Client: The target is a homeobox domain-containing protein from Bilateria: MQSTRVRTVLNEKQLMTLKACYAANARPDAMMKEHLVEMTGLSPRVIRVWFQNKRCKDKKRQIAMKHLQQKAETV

The starting antibody Fv, numbered sequentially along each chain (HC and LC), is: VH: EVQLQESGPSLVKPSQTLSLTCSVTGDSDTSFLLNWIRKFPGNKLEYMGYILRSGRTLYNPSLESRISITRDTSKNQYYLQLNSVTTEDTATYFCARQEIFEPPEYWGQGTTLTVSS VL: QAVVTQESALTTSPGETVTLTCRSSTGAVTMFPWGNWVQEKPDHLFTGLIGGMNDRAPGVPARFSGSLIGDKAALTITGAQTEDEAIYFCALLYGLLYVFGGGTKLTVL

Structure prediction before any mutation:
Amino acid sequence: MQSTRVRTVLNEKQLMTLKACYAANARPDAMMKEHLVEMTGLSPRVIRVWFQNKRCKDKKRQIAMKHLQQKAETV
Amino acid sequence: EVQLQESGPSLVKPSQTLSLTCSVTGDSDTSFLLNWIRKFPGNKLEYMGYILRSGRTLYNPSLESRISITRDTSKNQYYLQLNSVTTEDTATYFCARQEIFEPPEYWGQGTTLTVSS
Amino acid sequence: QAVVTQESALTTSPGETVTLTCRSSTGAVTMFPWGNWVQEKPDHLFTGLIGGMNDRAPGVPARFSGSLIGDKAALTITGAQTEDEAIYFCALLYGLLYVFGGGTKLTVL
């Protein structure tokens, strides 16, 4: 996944807040996004793109792990 | 120097609504969360929810249908309302002030509520 | 939903190093490598010790430190003192709310 439009560098606290939310809810609704805006100071767009990219990254990882498991099962 | 103190009834009957007040003194203009936390008999802590400076709240899902946290900024007071209480709500209730991303640093002394008929 | 598990009790002696642990039922501790720690002394005297970035709260002695040991959060007291006898709760962040562990009663004899 390449997103060349997100130029915001997240500090550790902002990143860990987004990760904590993602662990419980990978698709936050609008109210939760506004909550995250207040907690992190990040714009709604930065938050939305971060969640989209995280979901995409995790989906790619799941597909790769499934292929590795399938190879191990044929041995 | 931040001080918090809970106040409210010590005894409430089942099915009634619990209402508690947290009075805050010595507070500065920093960003924070005001939390409500309760400690059950047997020493289990439950994080009930919080209110942000804007008035936005987030509640423990187990309480979401019964809980309301509000504030009066002119009095620097915060309120907990818990509807339809049962004996399982018997606990010591604390308000606690927390900087975003930190543990609750300043706690009130707690107020013990017994729910009994 | 998440369950946070701590040792129920630990005993140490003055001058000893003791480590308390905090495990999440949802797997490895992934919110912060250091966890969040709160101390309770008698008469419901609660104070925050260690924040999510493993920062000691103001006034917390340097003998308290937070870490990640394997897949658990840990609180280490290096050179325990009798005044450290207390109940220690860890709190892990889940969905922007903290979930507390059951607490570890530390006895210093």

Consultant: Every structure and binding outcome here is a prediction from modelling, not a measurement.

Client: The first step is LC Y94L, in CDR-L3, where the tyrosine grazes target A24. Tighter or looser binding?

Consultant: Neither, by prediction. The leucine makes no lasting contact, so the ring seems to contribute little here. The starting design remains the incumbent.

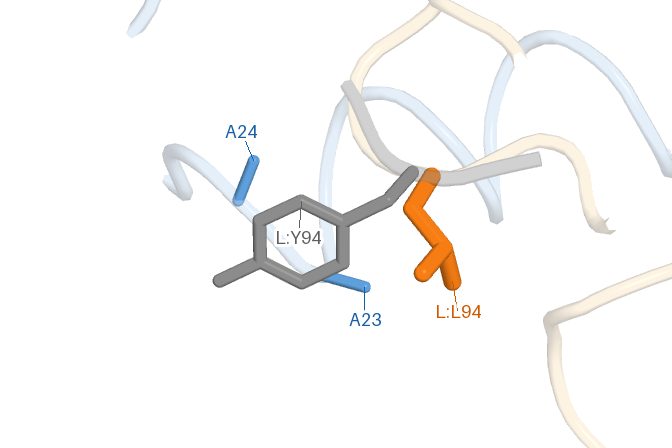
LC Y94L near target A23 and A24, with the old side chain gray, the new one orange and target residues blue. Only one of the repeated predictions is pictured each time, with dashes for its possible hydrogen bonds; the text counts only contacts that most of the models share.

Client: LC L93, next door, rests on target A20. What's the verdict on L93F?

Consultant: Neutral, with predicted binding about level, so it isn't kept. The ring reaches target T17 as well as A20. HC F101 picks up target M16 while LC F32 loses it, and LC Y94 meets target A23. The larger residue seems to reshuffle packing without net benefit.

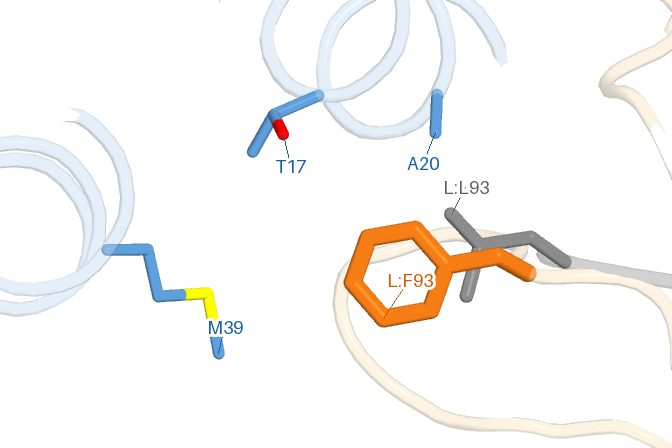
LC L93F with target T17, A20 and M39.

Client: Suppose the incumbent acquires HC F32A, L52R and F101L. F32 has no stable contact, L52 lies against target H35 and E38, and F101 against target K13 and T17. Which way would binding move?

Consultant: Sharply downward, most likely, so these are dropped. No reliable bound structure emerges. Arginine may be awkward in leucine's place, or alanine may undermine CDR-H1, but the changes can't be separated.

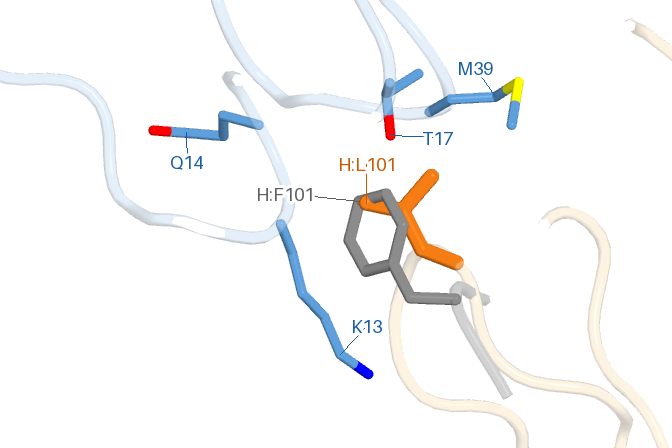
HC F101L with target K13, Q14, T17 and M39.

Client: Back to LC Y94 and its glancing contact with target A24. Is Y94F an upgrade?

Consultant: No, it's predicted to be a sideways move, and the incumbent stays. Phenylalanine has no persistent contact, and LC F32 slips off target M16. The hydroxyl appears dispensable.

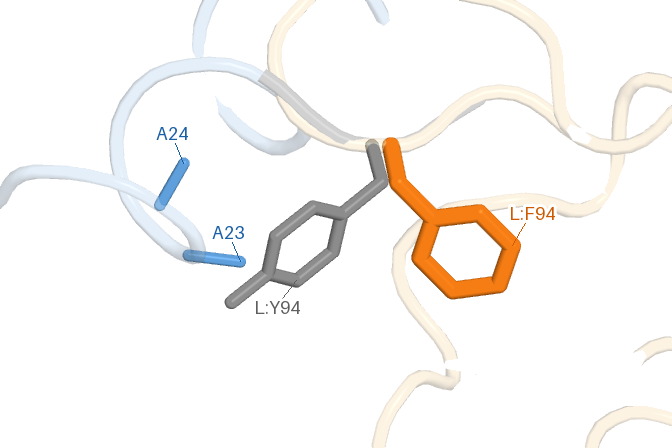
LC Y94F beside target A23 and A24.

Client: Tighter or looser after HC L52F alone, replacing the CDR-H2 leucine against target H35 and E38?

Consultant: Looser, the prediction says, so leucine stays. The model can't place the antibody with confidence. My inference is that a broad, rigid ring fits this stretch of helix less well than leucine does.

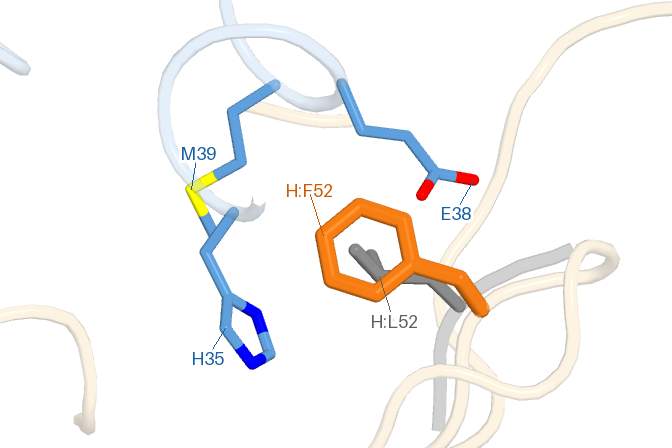
HC L52F with target H35, E38 and M39.

Client: What's the verdict on HC Y50W, I100L and F101L together? Y50 presses on target H35 and hydrogen-bonds to it, I100 touches target M39, and F101 covers target K13 and T17.

Consultant: Unfavourable, with weaker predicted binding and no dependable structure, so none is kept. Tryptophan adds bulk and removes the hydroxyl that probably supplies the bond to H35. That makes it a suspect, though the CDR-H3 changes could also be responsible.

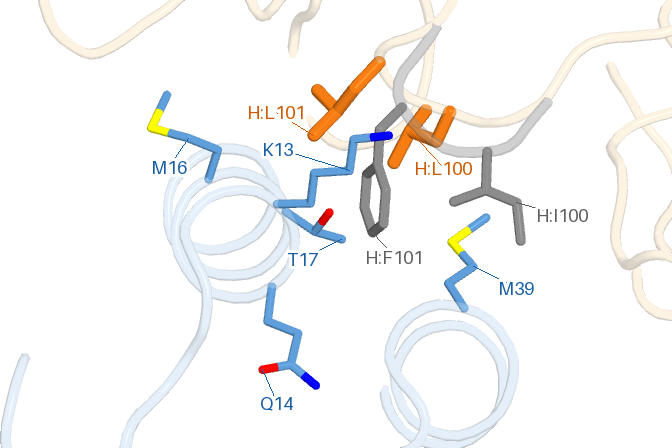
HC F101L and I100L with target K13, Q14, M16, T17 and M39.

Client: LC M31, in CDR-L1, only brushes target M16. If the incumbent takes M31D, where does binding go?

Consultant: Upward, most likely, and this becomes the incumbent. The aspartate has no settled contact in this model, though HC L33 now packs against target M39. A negative charge might suit a target rich in lysine and arginine, but the contacts don't establish that.

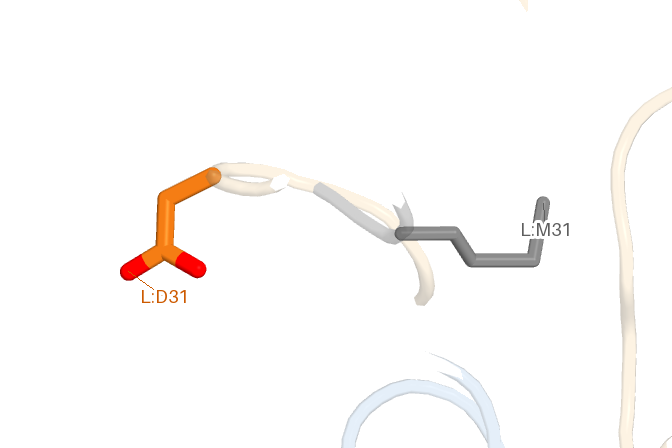
LC M31D, with the old binder laid onto the new pose and no target residue close enough to draw.

Client: LC A28, in the same loop, has no regular contact with the target. Is A28I an upgrade?

Consultant: No, predicted binding stays about the same, and alanine remains. Isoleucine finds no partner either, so its extra hydrophobic surface probably goes unused.

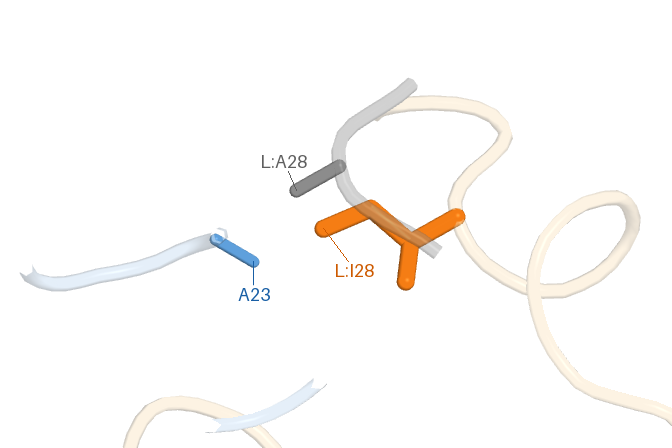
LC A28I near target A23, with the old binder laid onto the new pose.

Client: HC R56, in CDR-H2, lies along target E34 and H35 and forms salt bridges with target E34 and E38. Tighter or looser after R56L?

Consultant: Tighter, as modelled, so the change joins the incumbent. Leucine keeps the packing on E34 and H35 and gives up the salt bridges. Exposed charge pairs often earn little, because water competes for them, so a compact side chain may provide the useful packing at less cost.

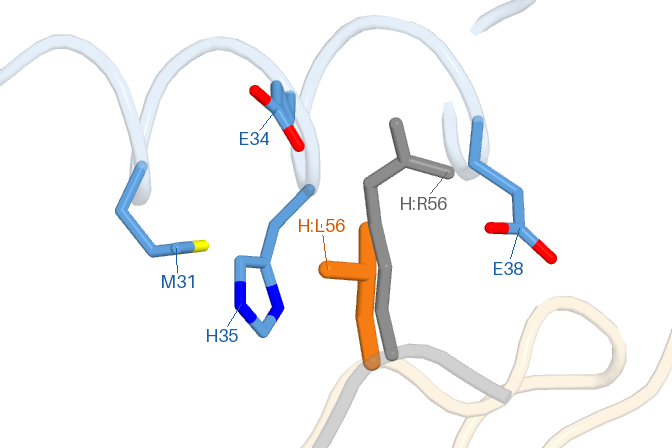
HC R56L with target M31, E34, H35 and E38.

Client: What about HC L33Q, HC F101N and LC L96H? In this incumbent, L33 skims target M39. F101 touches target K13, Q14, M39 and T40, with a backbone hydrogen bond to K13. L96 nestles against target C21, M32, L36 and M39.

Consultant: Very unfavourable: predicted binding is far weaker, with no trustworthy structure, and the incumbent stands. Each change puts a polar group beside M39. That probably spoils a hydrophobic patch, though no single change can be blamed.

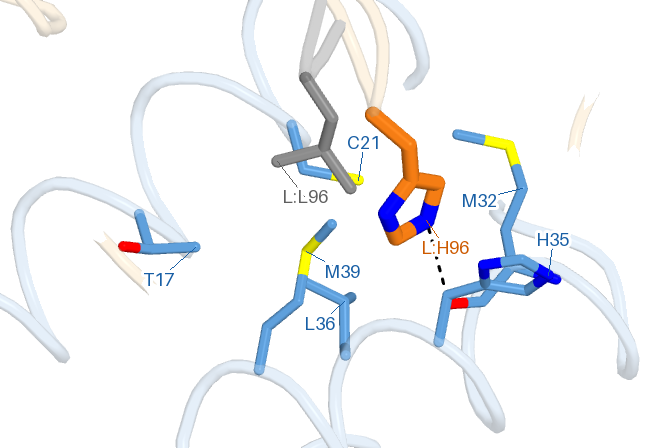
LC L96H with target T17, C21, M32, H35, L36 and M39.

Client: Imagine HC L56E, HC L58T and LC Y94M. L56 sits on target E34 and H35, L58 on target M32, and Y94 now on target A23 and A24. Which direction would binding move?

Consultant: Far downward, most likely, so they're discarded. The bound arrangement is too uncertain to read. Glutamate could be repelled by target E34 and E38, and threonine could cover M32 less well, but neither change is seen alone.

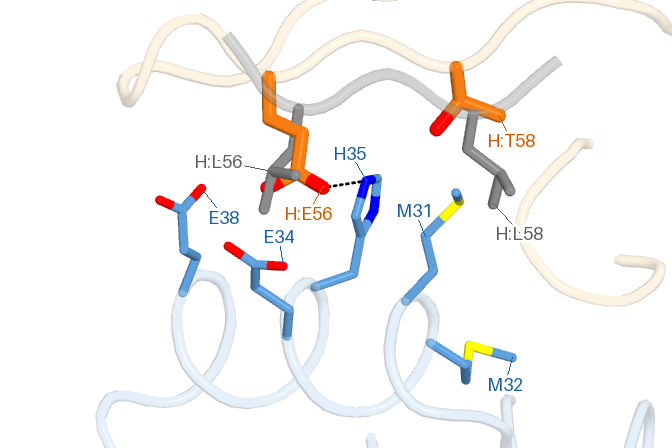
HC L56E and L58T with target M31, M32, E34, H35 and E38.

Client: Is HC F101L with LC F32P and Y94H an upgrade? F101 still meets target K13, Q14, M39 and T40, F32 touches target A23, and Y94 covers target A23 and A24.

Consultant: No, it's a sideways move in the prediction, and isn't adopted. L101 packs against target K13 and M16, P32 meets M16 too, and H94 only grazes A24. HC E99 gains a salt bridge to K13 while LC D55 loses one. HC S31 bonds to target E38's backbone, and HC I100 reaches target T17. However, the hydrogen bonds from HC Y50 to target H35 and LC G95 to target A20 disappear. Gains and losses may cancel.

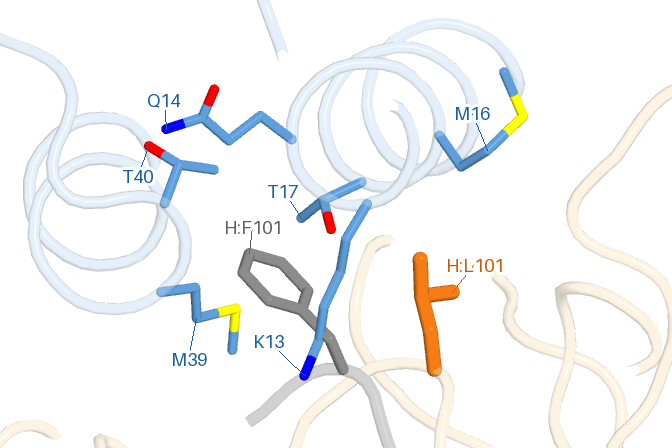
HC F101L with target K13, Q14, M16, T17, M39 and T40.

Client: Now HC F101L comes with LC V29S and W34L. F101 has those same contacts, V29 has no firm one, and W34 just reaches target M16. Tighter or looser?

Consultant: Tighter, by prediction, and all three enter the incumbent. L101 again settles on target K13 and M16, while S29 and L34 make no lasting contact. HC E99 replaces LC D55 as a salt-bridge partner of K13, and HC L52 loses touch with target M39. Smaller side chains may let the loops seat better. Since F101L also appears in level and losing combinations, it can't take the credit alone.

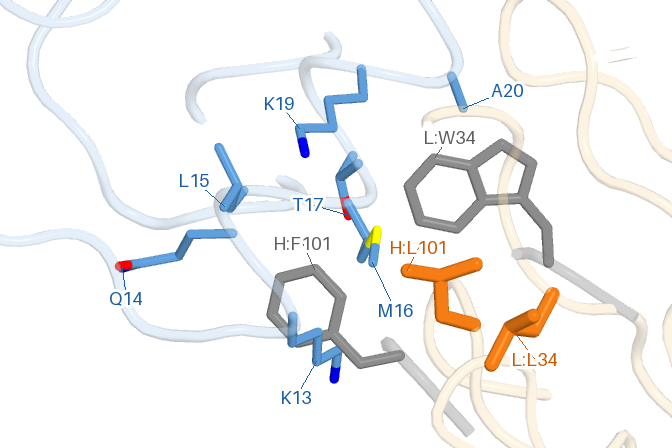
HC F101L and LC W34L with target K13, Q14, L15, M16, T17, K19 and A20.

Client: What's the verdict on HC P104M, at a CDR-H3 position with no consistent target contact?

Consultant: Neutral, with binding predicted to be about unchanged, so proline stays. Methionine doesn't engage the target either, suggesting this position lies outside the interface.

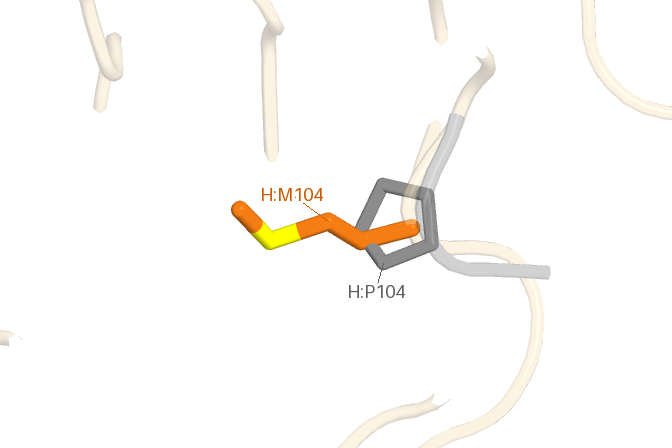
HC P104M, with no target residue near enough to draw.

Client: Suppose the incumbent acquires HC D29V, L34R and I100P. D29 and L34 have no stable target contact, and I100 rests on target M39. Where does binding go?

Consultant: Downward, most likely, so the incumbent holds. Proline still touches M39, and V29 and R34 make no steady contact. HC L101 and LC L93 gain target T17, and LC F32 gains target M16. But HC Y50 loses target M39 and its hydrogen bond to target H35, and HC E99 loses its salt bridge to target K13. Some of these changes may distort the loops and displace those residues.

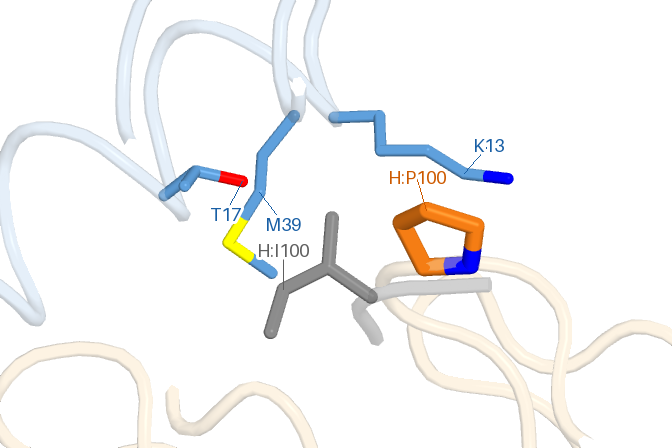
HC I100P with target K13, T17 and M39.

Client: Which design is best overall?

Consultant: The one carrying HC R56L and F101L with LC V29S, M31D and W34L: VH: EVQLQESGPSLVKPSQTLSLTCSVTGDSDTSFLLNWIRKFPGNKLEYMGYILRSGLTLYNPSLESRISITRDTSKNQYYLQLNSVTTEDTATYFCARQEILEPPEYWGQGTTLTVSS VL: QAVVTQESALTTSPGETVTLTCRSSTGASTDFPLGNWVQEKPDHLFTGLIGGMNDRAPGVPARFSGSLIGDKAALTITGAQTEDEAIYFCALLYGLLYVFGGGTKLTVL

It is predicted to bind far better than the start, with moderate confidence in the modelled interface.

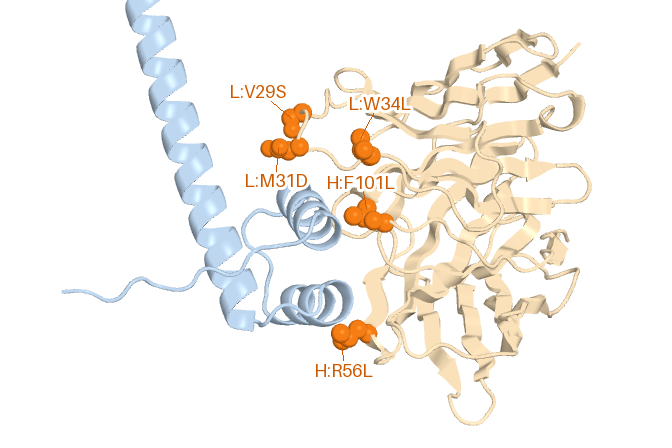
The whole final complex, with the target pale blue, the binder pale orange and side chains that differ from the start as orange spheres.

Client: So what does this target want from a binder?

Consultant: The predictions favor hydrophobic cover for its helical face. LC L96 lies on target C21, M32, L36 and M39, HC L33 and I100 add to the packing on M39, and HC L58 covers M32. Around target E34, H35 and E38, they favor leucines at HC 52 and 56, with HC Y50 hydrogen-bonding to H35 and HC R53 and S54 to E38. HC L101 covers target K13 and M16, while LC P33, L93 and G95 meet target A20.

Acidic side chains appear to suit the target's lysines. HC E99 and E102 pair with K13, and in the final model LC D31 pairs with K19 and K54.

The predictions argue against phenylalanine at HC 52. Less certainly, since these come in combinations, they discourage polar replacements around target M39, an acid at HC 56 and changes that cost HC Y50 its hydrogen bond. The single changes tried at LC 28, 93 and 94 and HC 104 offer no clear predicted gain.